The target is a bacterial response regulator, or possibly one domain of it: MSEQPIDQPNDPSLKQPISIVLIEDNPTDAELTIRALRRGRIGNNIQLLQDGAEALDFLFCRGEYTHRSMRNQPKVILLDLKLPRVSGLEVLRELKSDPRTQMIQLWC

The starting binder is a nanobody of 125 residues, numbered here sequentially along the chain: QVQLQESGGGLVQAGGSLRLSCAASGRTDLVLTVGWFRQAPGKEREFVAAIVLSGGSTKYVDSVKGRFTISRDNSKNTVYLEMNSLKPEDTAVYYCGARLGSLAYAYLPERYNYWGQGTQVTVSS

Folding the sequences together gives this model.
């Protein structure tokens, strides 16, 4: 098993793999989805991202997320295609066009 | 649905102090971050401070650092803004907002899902 990710400014013991990234701008839908995932015991580490621009920053370790490593990616992304500012289709195109992210399991 | 209600505003002399409260009700268990914003007449709503409810991490706009303190009491579903050394330029309607996301980009008002109605703070010289 590899060592802690480099460039972690925080406690290395806080390496928590993200199992699911949920990209959903509607708070009611996000809450319902998170509760459904918890009820099914699917992942304790769900990362909610509420718009496409923040989602790209998170997944590509940009902006406020430069501390993240491209090696710490979720197993599954749940993507709402109807997102404000950066649409879900734009997120989808970016993820599929980069070899570092194109193989992540994506559910729309 | 989350409802937010601000309280604690009022009129105060320059150099004075106020403590604002933001009480949350409804389905609050997924709210991760609460922020305070303010809006003076003719200006856009600007970021003041934010706090992550679970760990207590905070962020402040530079103009209030050292004067304002954001805190939370999770048992009361309430976030506070302690405002000290108030200046006339702090005069505004103060709003609390709640978001399901973390502290990243918490300074952007469009990243907040729920808002209170606001409480007026007026600082006279």
């Amino acid at each position: 098993m590899s060592e802690q990710p480099i460039d972690q400014p925080n406690d290395p013991s806080l390496k928590q793999p993200i199992s699911i990234v949920l990209i959903e701008d509607n708070p009611t839908d996000a809450e319902l989805t998170i509760r459904a995932l918890r009820r099914g015991r699917i992942g304790n580490n769900i990362q909610l991202l509420q718009d496409g621009a923040e989602a790209l920053d998170f997944l590509f370790c940009r902006g406020e997320y430069t501390h993240r490593s491209m090696r710490n990616q979720p197993k599954v992304i749940l993507l709402d295609l109807k997102l404000p500012r950066v649409s879900g289709l734009e997120v989808l195109r970016e993820l599929k066009s980069d070899p570092r992210t194109q193989m992540i399991q994506l559910w729309c | 649905q989350v409802q937010l209600q601000e309280s604690g505003g009022g009129l105060v002399q320059a150099g004075g102090s106020l403590r604002l409260s933001c009480a949350a009700s409804g389905r609050t268990d997924l709210v991760l971050t609460v922020g305070w914003f303010r809006q003076a007449p003719g200006k856009e709503r600007e970021f003041v401070a934010a706090i992550v409810l679970s760990g207590g991490s905070t962020k402040y706009v530079d103009s209030v650092k050292g004067r304002f303190t954001i805190s939370r009491d999770n048992s009361k579903n309430t976030v506070y803004l302690e405002m000290n050394s108030l200046k006339p330029e702090d005069t505004a309607v103060y709003y609390c907002g709640a978001r399901l996301g973390s502290l990243a980009y918490a300074y952007l008002p469009e990243r907040y899902n729920y808002w209170g109605q606001g409480t007026q703070v007026t600082v006279s010289s």

The site spans helical residues P27, E31, I34, R35, R38, E54 and D57 of the target, strand residues Q47 and L48, and loop residues Q50, D51 and R62 to Y65. The binder's CDR1 lies against the helix bearing E31 and R35, while CDR3 covers the largely acidic remainder. All structures and binding outcomes here are computational predictions, not measurements. Each mutant is compared with its parent, the best design up to that point.

The first mutant is Y107S/N113D, in CDR3. Y107 only grazes target E64, while N113 rests on target P27 and hydrogen-bonds to Q50. This variant is predicted to bind more weakly than the parent. It yields no reliable pose, so the loss cannot be traced to either the missing ring or the added charge.

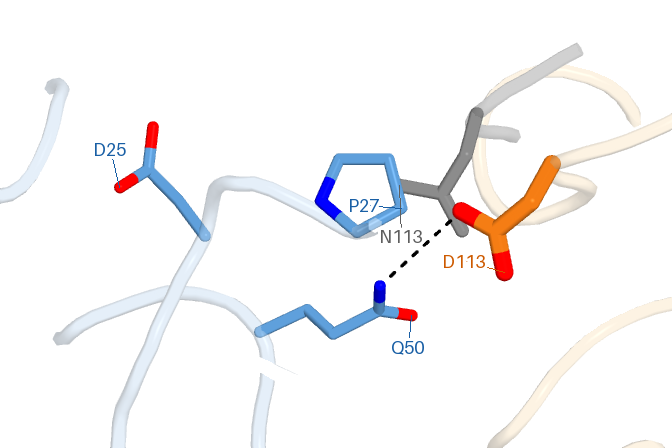
N113D near target D25, P27 and Q50, with the old side chain in gray, the new one in orange and target residues in blue. Dashes in these pictures mark polar contacts in a single prediction; some don't hold up in repeat predictions, and the text doesn't count them.

Y105S/N113Y removes one CDR3 tyrosine and introduces another. Y105 lies against target E54, E64 and Y65 and hydrogen-bonds to D57 and the E64 backbone; N113 meets target P27 and Q50. Here the prediction is much looser binding, with no dependable pose. Serine probably cannot fill the space of the ring or reach its polar partners, though Y113 may also contribute.

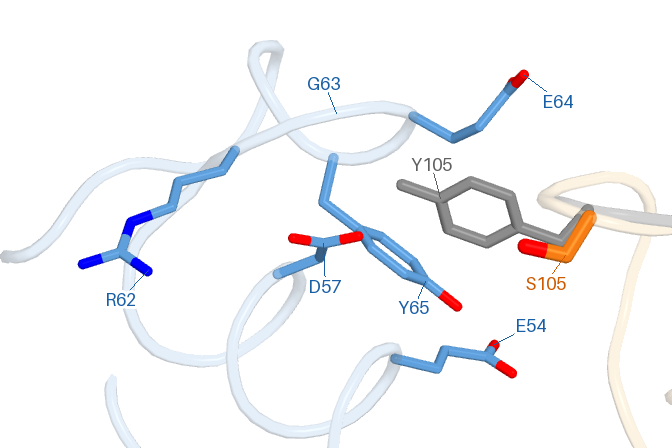
Y105S, laid onto the parent's pose, with target E54, D57, E64 and Y65.

Y105T/R111Y alters the same tyrosine along with R111, a CDR3 residue that forms salt bridges with target D51 and E54 but sits close to target R85. Following these replacements, the binder is expected to bind far less tightly. The model cannot place it with confidence. Giving up both a broad aromatic surface and a complementary charge is a plausible cause.

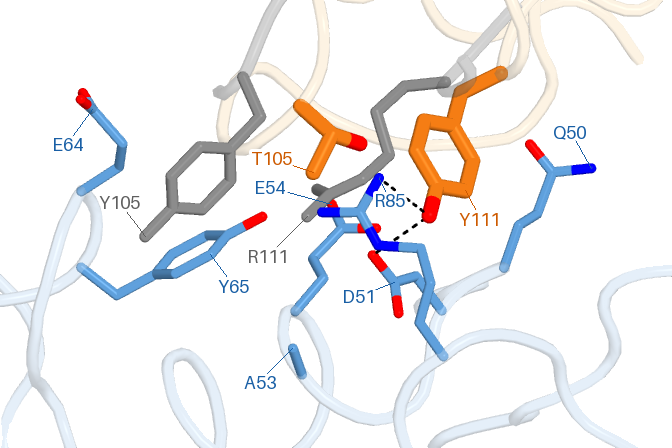
Y105T/R111Y with target D51, E54, E64, Y65 and R85.

G101A adds a methyl group in CDR3, where glycine just brushes target Q50. The variant is predicted to bind on par with the parent, and it is not retained. A101 packs on target L48 and the pose shifts: binder L30 gains target R38 and binder R111 gains Q50, but binder L100 leaves P27 and L48. The gains and losses seem to cancel.

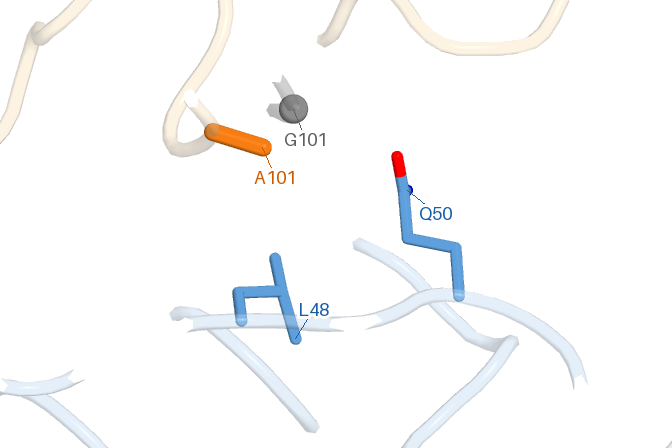
G101A beside target L48 and Q50.

D29R/R99M changes two charged residues. D29 in CDR1 pairs with target R35, and R99 in CDR3 pairs with target E54. For this combination, the model predicts looser binding and settles on no clear pose. Arginine at 29 would face a like charge and methionine cannot form a salt bridge, so either could be responsible.

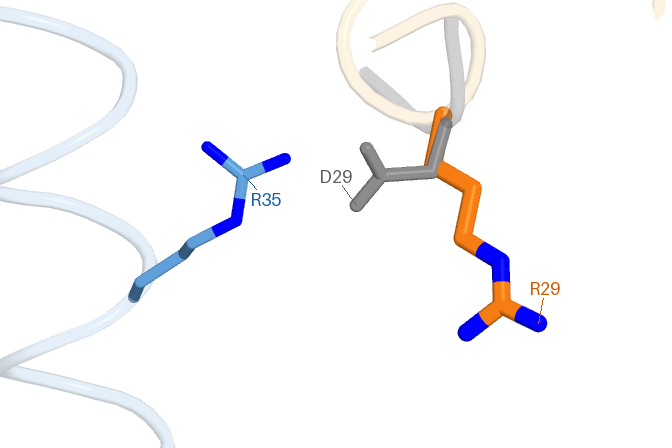
D29R, laid onto the parent's pose, with target R35.

R27Y/L30E falls in CDR1, where R27 sits near the like charge of target R35 and L30 packs against target E31, I34 and R35. With these replacements, the binder is expected to bind less tightly. No trustworthy pose emerges. Any relief of repulsion at 27 may be outweighed by putting a carboxylate against the target's nonpolar I34 and acidic E31.

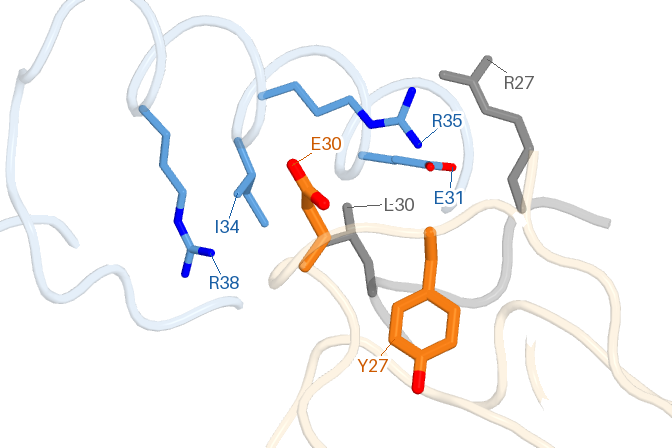
R27Y/L30E with target E31, I34, R35 and R38.

Y105N changes only the tyrosine that spans target E54, D57, E64 and Y65. The variant is predicted to show weaker binding than the parent. Its pose is uncertain, but the effect belongs to this position alone. Asparagine can hydrogen-bond, so polarity is evidently not enough; the reach and flat surface of tyrosine probably matter.

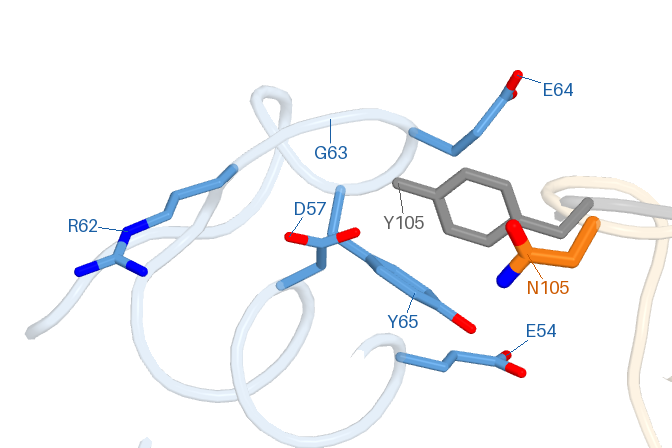
Y105N, laid onto the parent's pose, with target E54, D57, E64 and Y65.

L30D/Y114L replaces the leucine on the target helix and the CDR3 tyrosine that hydrogen-bonds to target E31. In this case the computed binding is looser, and the pose is unresolved. Aspartate is a poor substitute for a nonpolar packing surface, and leucine has no hydroxyl to offer E31, so both changes are suspect.

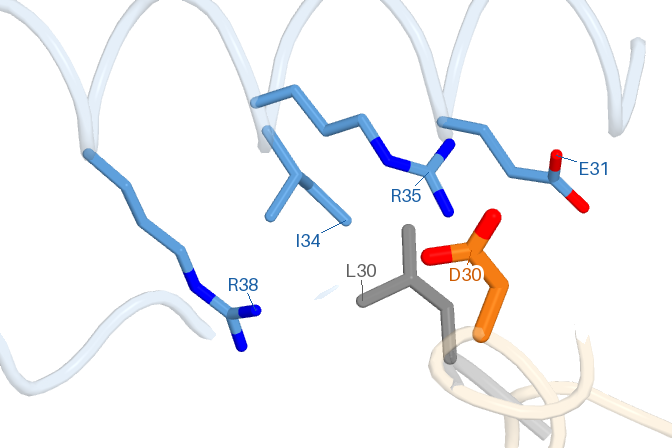
L30D, laid onto the parent's pose, with target E31, I34, R35 and R38.

L100Y/R111E enlarges the CDR3 leucine that touches target P27 and L48, and reverses the charge facing target D51 and E54. Following this pair, the binder is predicted to bind less tightly. There is no firm pose to inspect. Repulsion between binder E111 and the target's carboxylates is a likely cause, though the larger ring at 100 may also fit poorly.

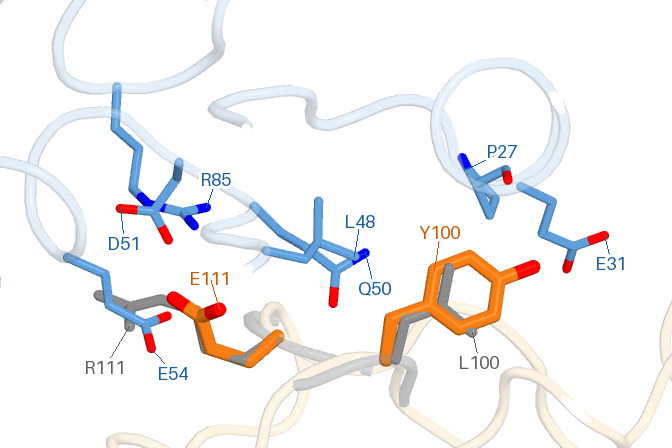
L100Y/R111E, laid onto the parent's pose, with target P27, L48, D51 and E54.

Y114A trims the hydrogen-bond partner of target E31 to a methyl group. This variant is expected to bind more weakly than the parent, and the model finds no convincing placement for it. The tyrosine therefore appears useful in its own right, whether through its hydroxyl or through the support its ring gives CDR3.

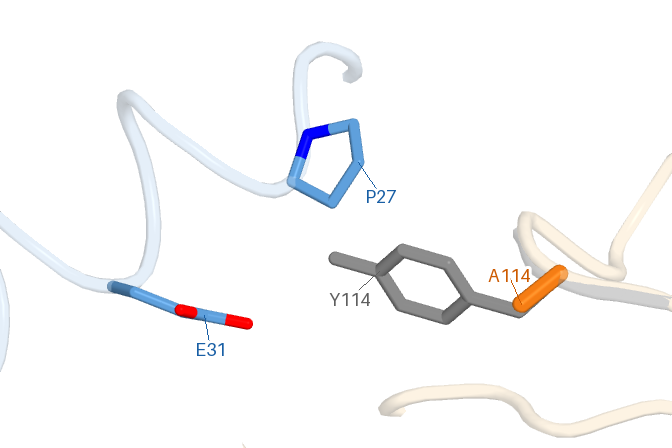
Y114A, laid onto the parent's pose, with target P27 and E31.

L30E/Y105N combines changes at the CDR1 contact with target E31, I34 and R35 and the CDR3 contact around target E64. For the two together, the prediction is far looser binding, without a reliable pose. The loss exceeds that of Y105N alone, which suggests that glutamate at 30 carries a cost of its own.

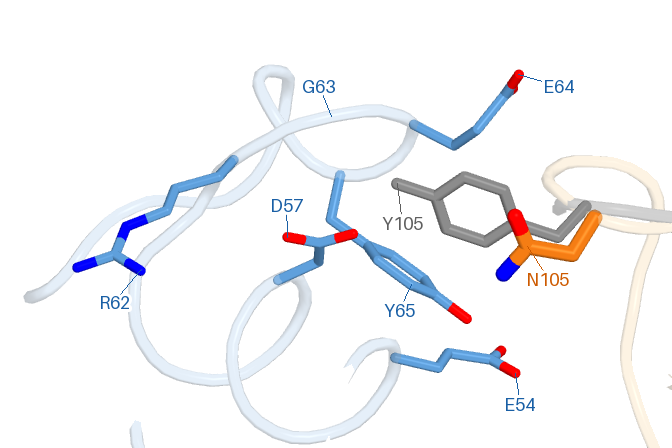
Y105N, laid onto the parent's pose, with target E54, D57, E64 and Y65.

R111K/N113D exchanges the arginine bridging target D51 and E54 for lysine, and the asparagine at target P27 and Q50 for aspartate. Following these replacements, the binder is expected to bind more tightly, and this mutant becomes the parent. K111 keeps both salt bridges and no longer lies close to target R85, while D113 preserves the asparagine's contacts. Reduced repulsion may explain the gain, although neither change is tested alone. N113D also appears in the less favorable Y107S/N113D, a reminder that a pair's result need not describe each member.

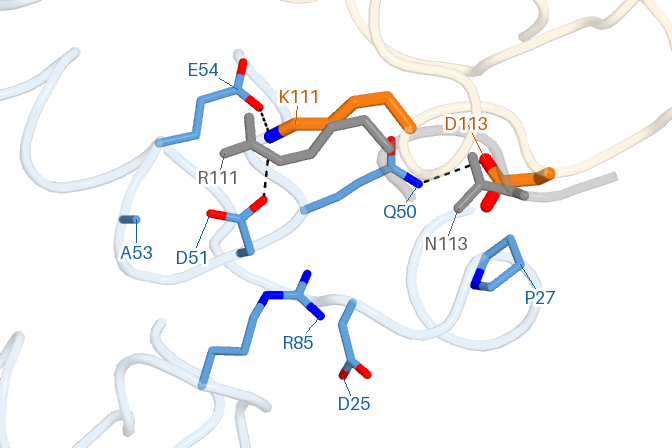
R111K/N113D with target P27, Q50, D51, E54 and R85.

V52A/G101A shortens a CDR2 valine that has no steady contact with the target, and again adds a methyl group beside target Q50. The variant is predicted to show stronger binding than the parent, and both replacements are carried forward. A52 stays out of contact, while A101 packs on Q50. Elsewhere, binder R27 pairs with target E31, binder R99 hydrogen-bonds to Q50, and the backbone of binder Y105 bonds to E64; binder L100 loses L48, and Y114 loses its bond to E31. Since G101A alone was neutral earlier, the benefit may depend on V52A or on the new parent.

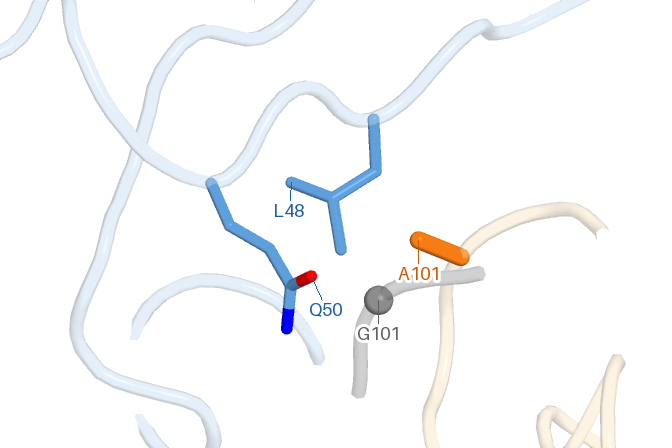
G101A beside target L48 and Q50.

L32K puts a charge at a CDR1 position that makes no lasting contact with the target. Here the model predicts much looser binding and gives no dependable pose. Interface contacts do not explain this; the leucine may help hold the binder's loops in shape.

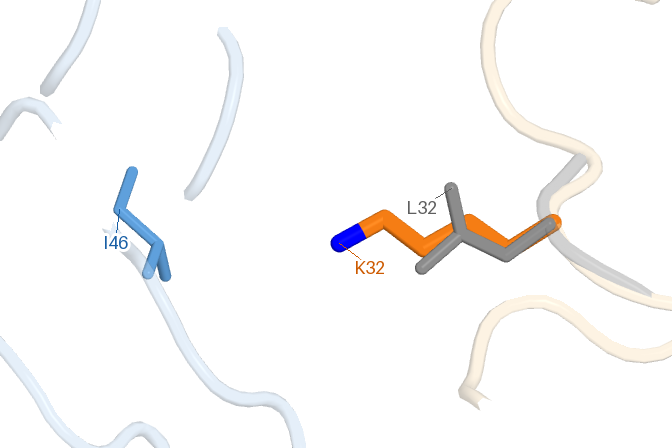
L32K, laid onto the parent's pose, with target I46.

V34T swaps a methyl for a hydroxyl at another CDR1 position without a steady target partner. After this replacement, the binder is expected to bind about as tightly as the parent, which remains in place. T34 makes no regular contact either, and its valine-like shape probably disturbs little.

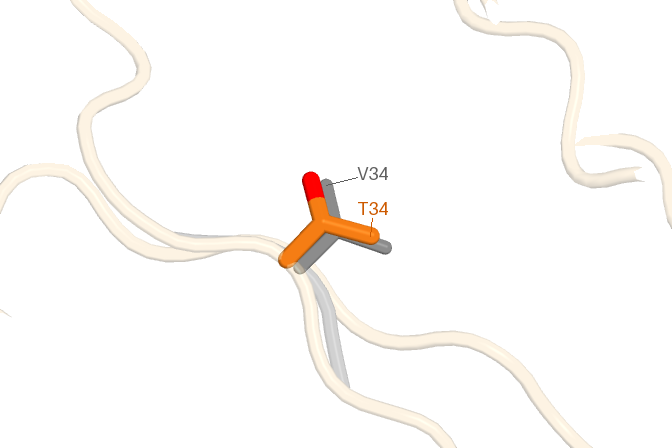
V34T, with no target residue close enough to be drawn.

S102H/Y105F enlarges a CDR3 serine that lightly touches target Q47 and Y65, and removes the hydroxyl from the tyrosine bonded to target D57 and E64. This variant is predicted to bind far more weakly than the parent. No clear pose is found. Phenylalanine keeps the ring but cannot make side-chain hydrogen bonds, which suggests that the hydroxyl matters, although crowding by histidine could also account for the loss.

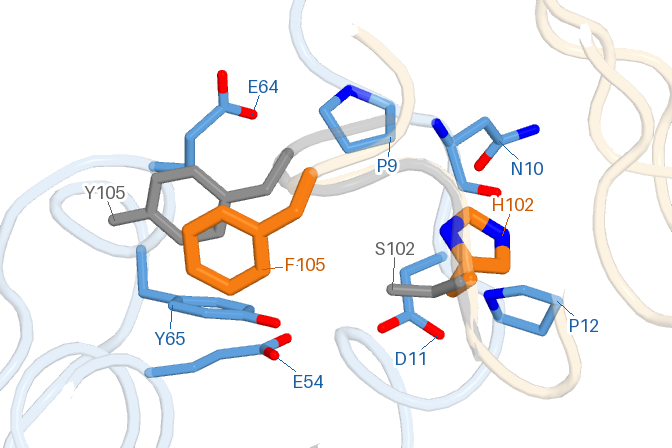
S102H/Y105F, laid onto the parent's pose, with target P9 to P12, E54, E64 and Y65.

L100K/Y107T changes the leucine that now packs on target E31 and the tyrosine at the fringe of target E64. For this mutant, the computed binding is much looser and the pose uncertain. Lysine might seem a natural partner for E31, but position 100 may need nonpolar packing more than charge. The share due to T107 is unknown.

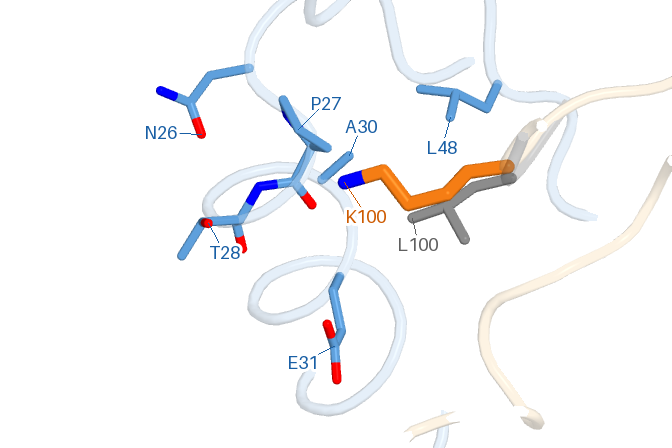
L100K, laid onto the parent's pose, with target P27, E31 and L48.

S54D/Y107L adds a charge to a CDR2 position with no steady target contact and replaces the tyrosine skimming target E64. Following these changes, the binder is predicted to bind about as tightly as the parent, and neither is kept. Binder D54 stays out of contact, and L107 skims E64 as tyrosine did. Position 107 apparently does not require an aromatic ring.

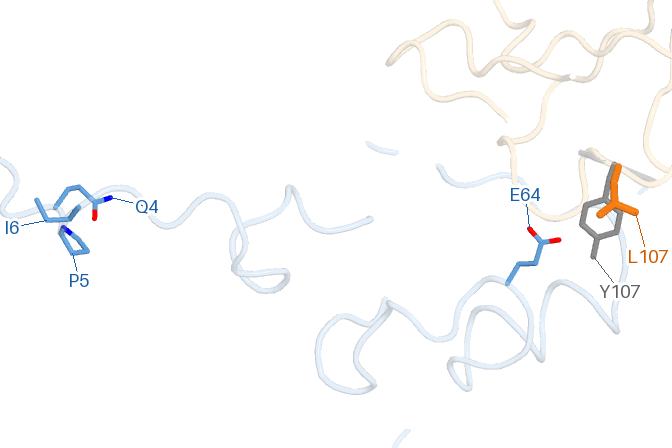
Y107L with target Q4, P5, I6 and E64.

R99K shortens the basic CDR3 side chain that now hydrogen-bonds to target Q50. The variant is expected to show stronger binding than the parent, and it is adopted. K99 keeps the bond, while binder L100 gains target P27, A101 gains L48, and K111 gains Q50. Binder R27 loses its salt bridge to E31, and D113 its bond to Q50. The smaller charged group may let CDR3 settle more closely on the target.

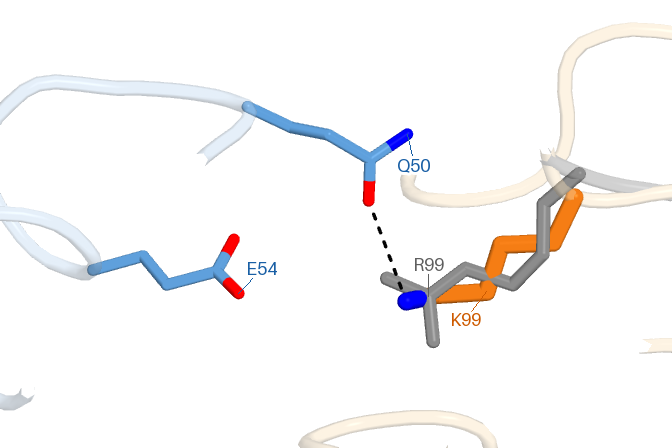
R99K with target Q50 and E54.

The best design overall carries V52A/R99K/G101A/R111K/N113D: QVQLQESGGGLVQAGGSLRLSCAASGRTDLVLTVGWFRQAPGKEREFVAAIALSGGSTKYVDSVKGRFTISRDNSKNTVYLEMNSLKPEDTAVYYCGAKLASLAYAYLPEKYDYWGQGTQVTVSS

It is predicted to bind far more strongly than the starting nanobody, with moderate confidence in the modelled interface. In this complex, binder Y114 again hydrogen-bonds to target E31, and K59 in CDR2 forms a salt bridge with target E64.

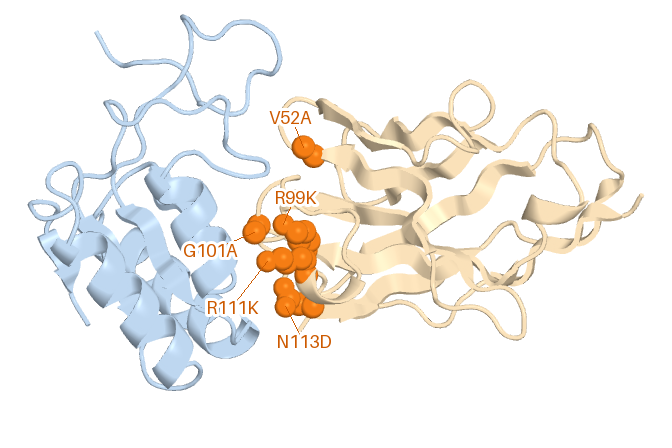
The final complex, with the target in pale blue, the binder in pale orange and the side chains that differ from the start as orange spheres.

The predictions favor a binder with tyrosine at 105, where it packs on target E54, E64 and Y65 and hydrogen-bonds to D57 and E64, and another at 114, facing target E31. They favor lysine at 99 for target Q50 and a positive charge at 111 for target D51 and E54, with lysine there in the best design. Nonpolar contacts come from leucine at 30 on the target helix, leucine at 100 on target P27 and E31, and alanine at 101 on target L48 and Q50. On less direct evidence, aspartate suits both 29, opposite target R35, and 113, against target P27.

The clearest things to avoid are a small side chain at 105 or 114 and lysine at 32, even though that position makes no steady contact with the target. Paired replacements also argue against acids at 30 or 111, a positive charge at 29 or 100, and removal of the hydroxyl at 105.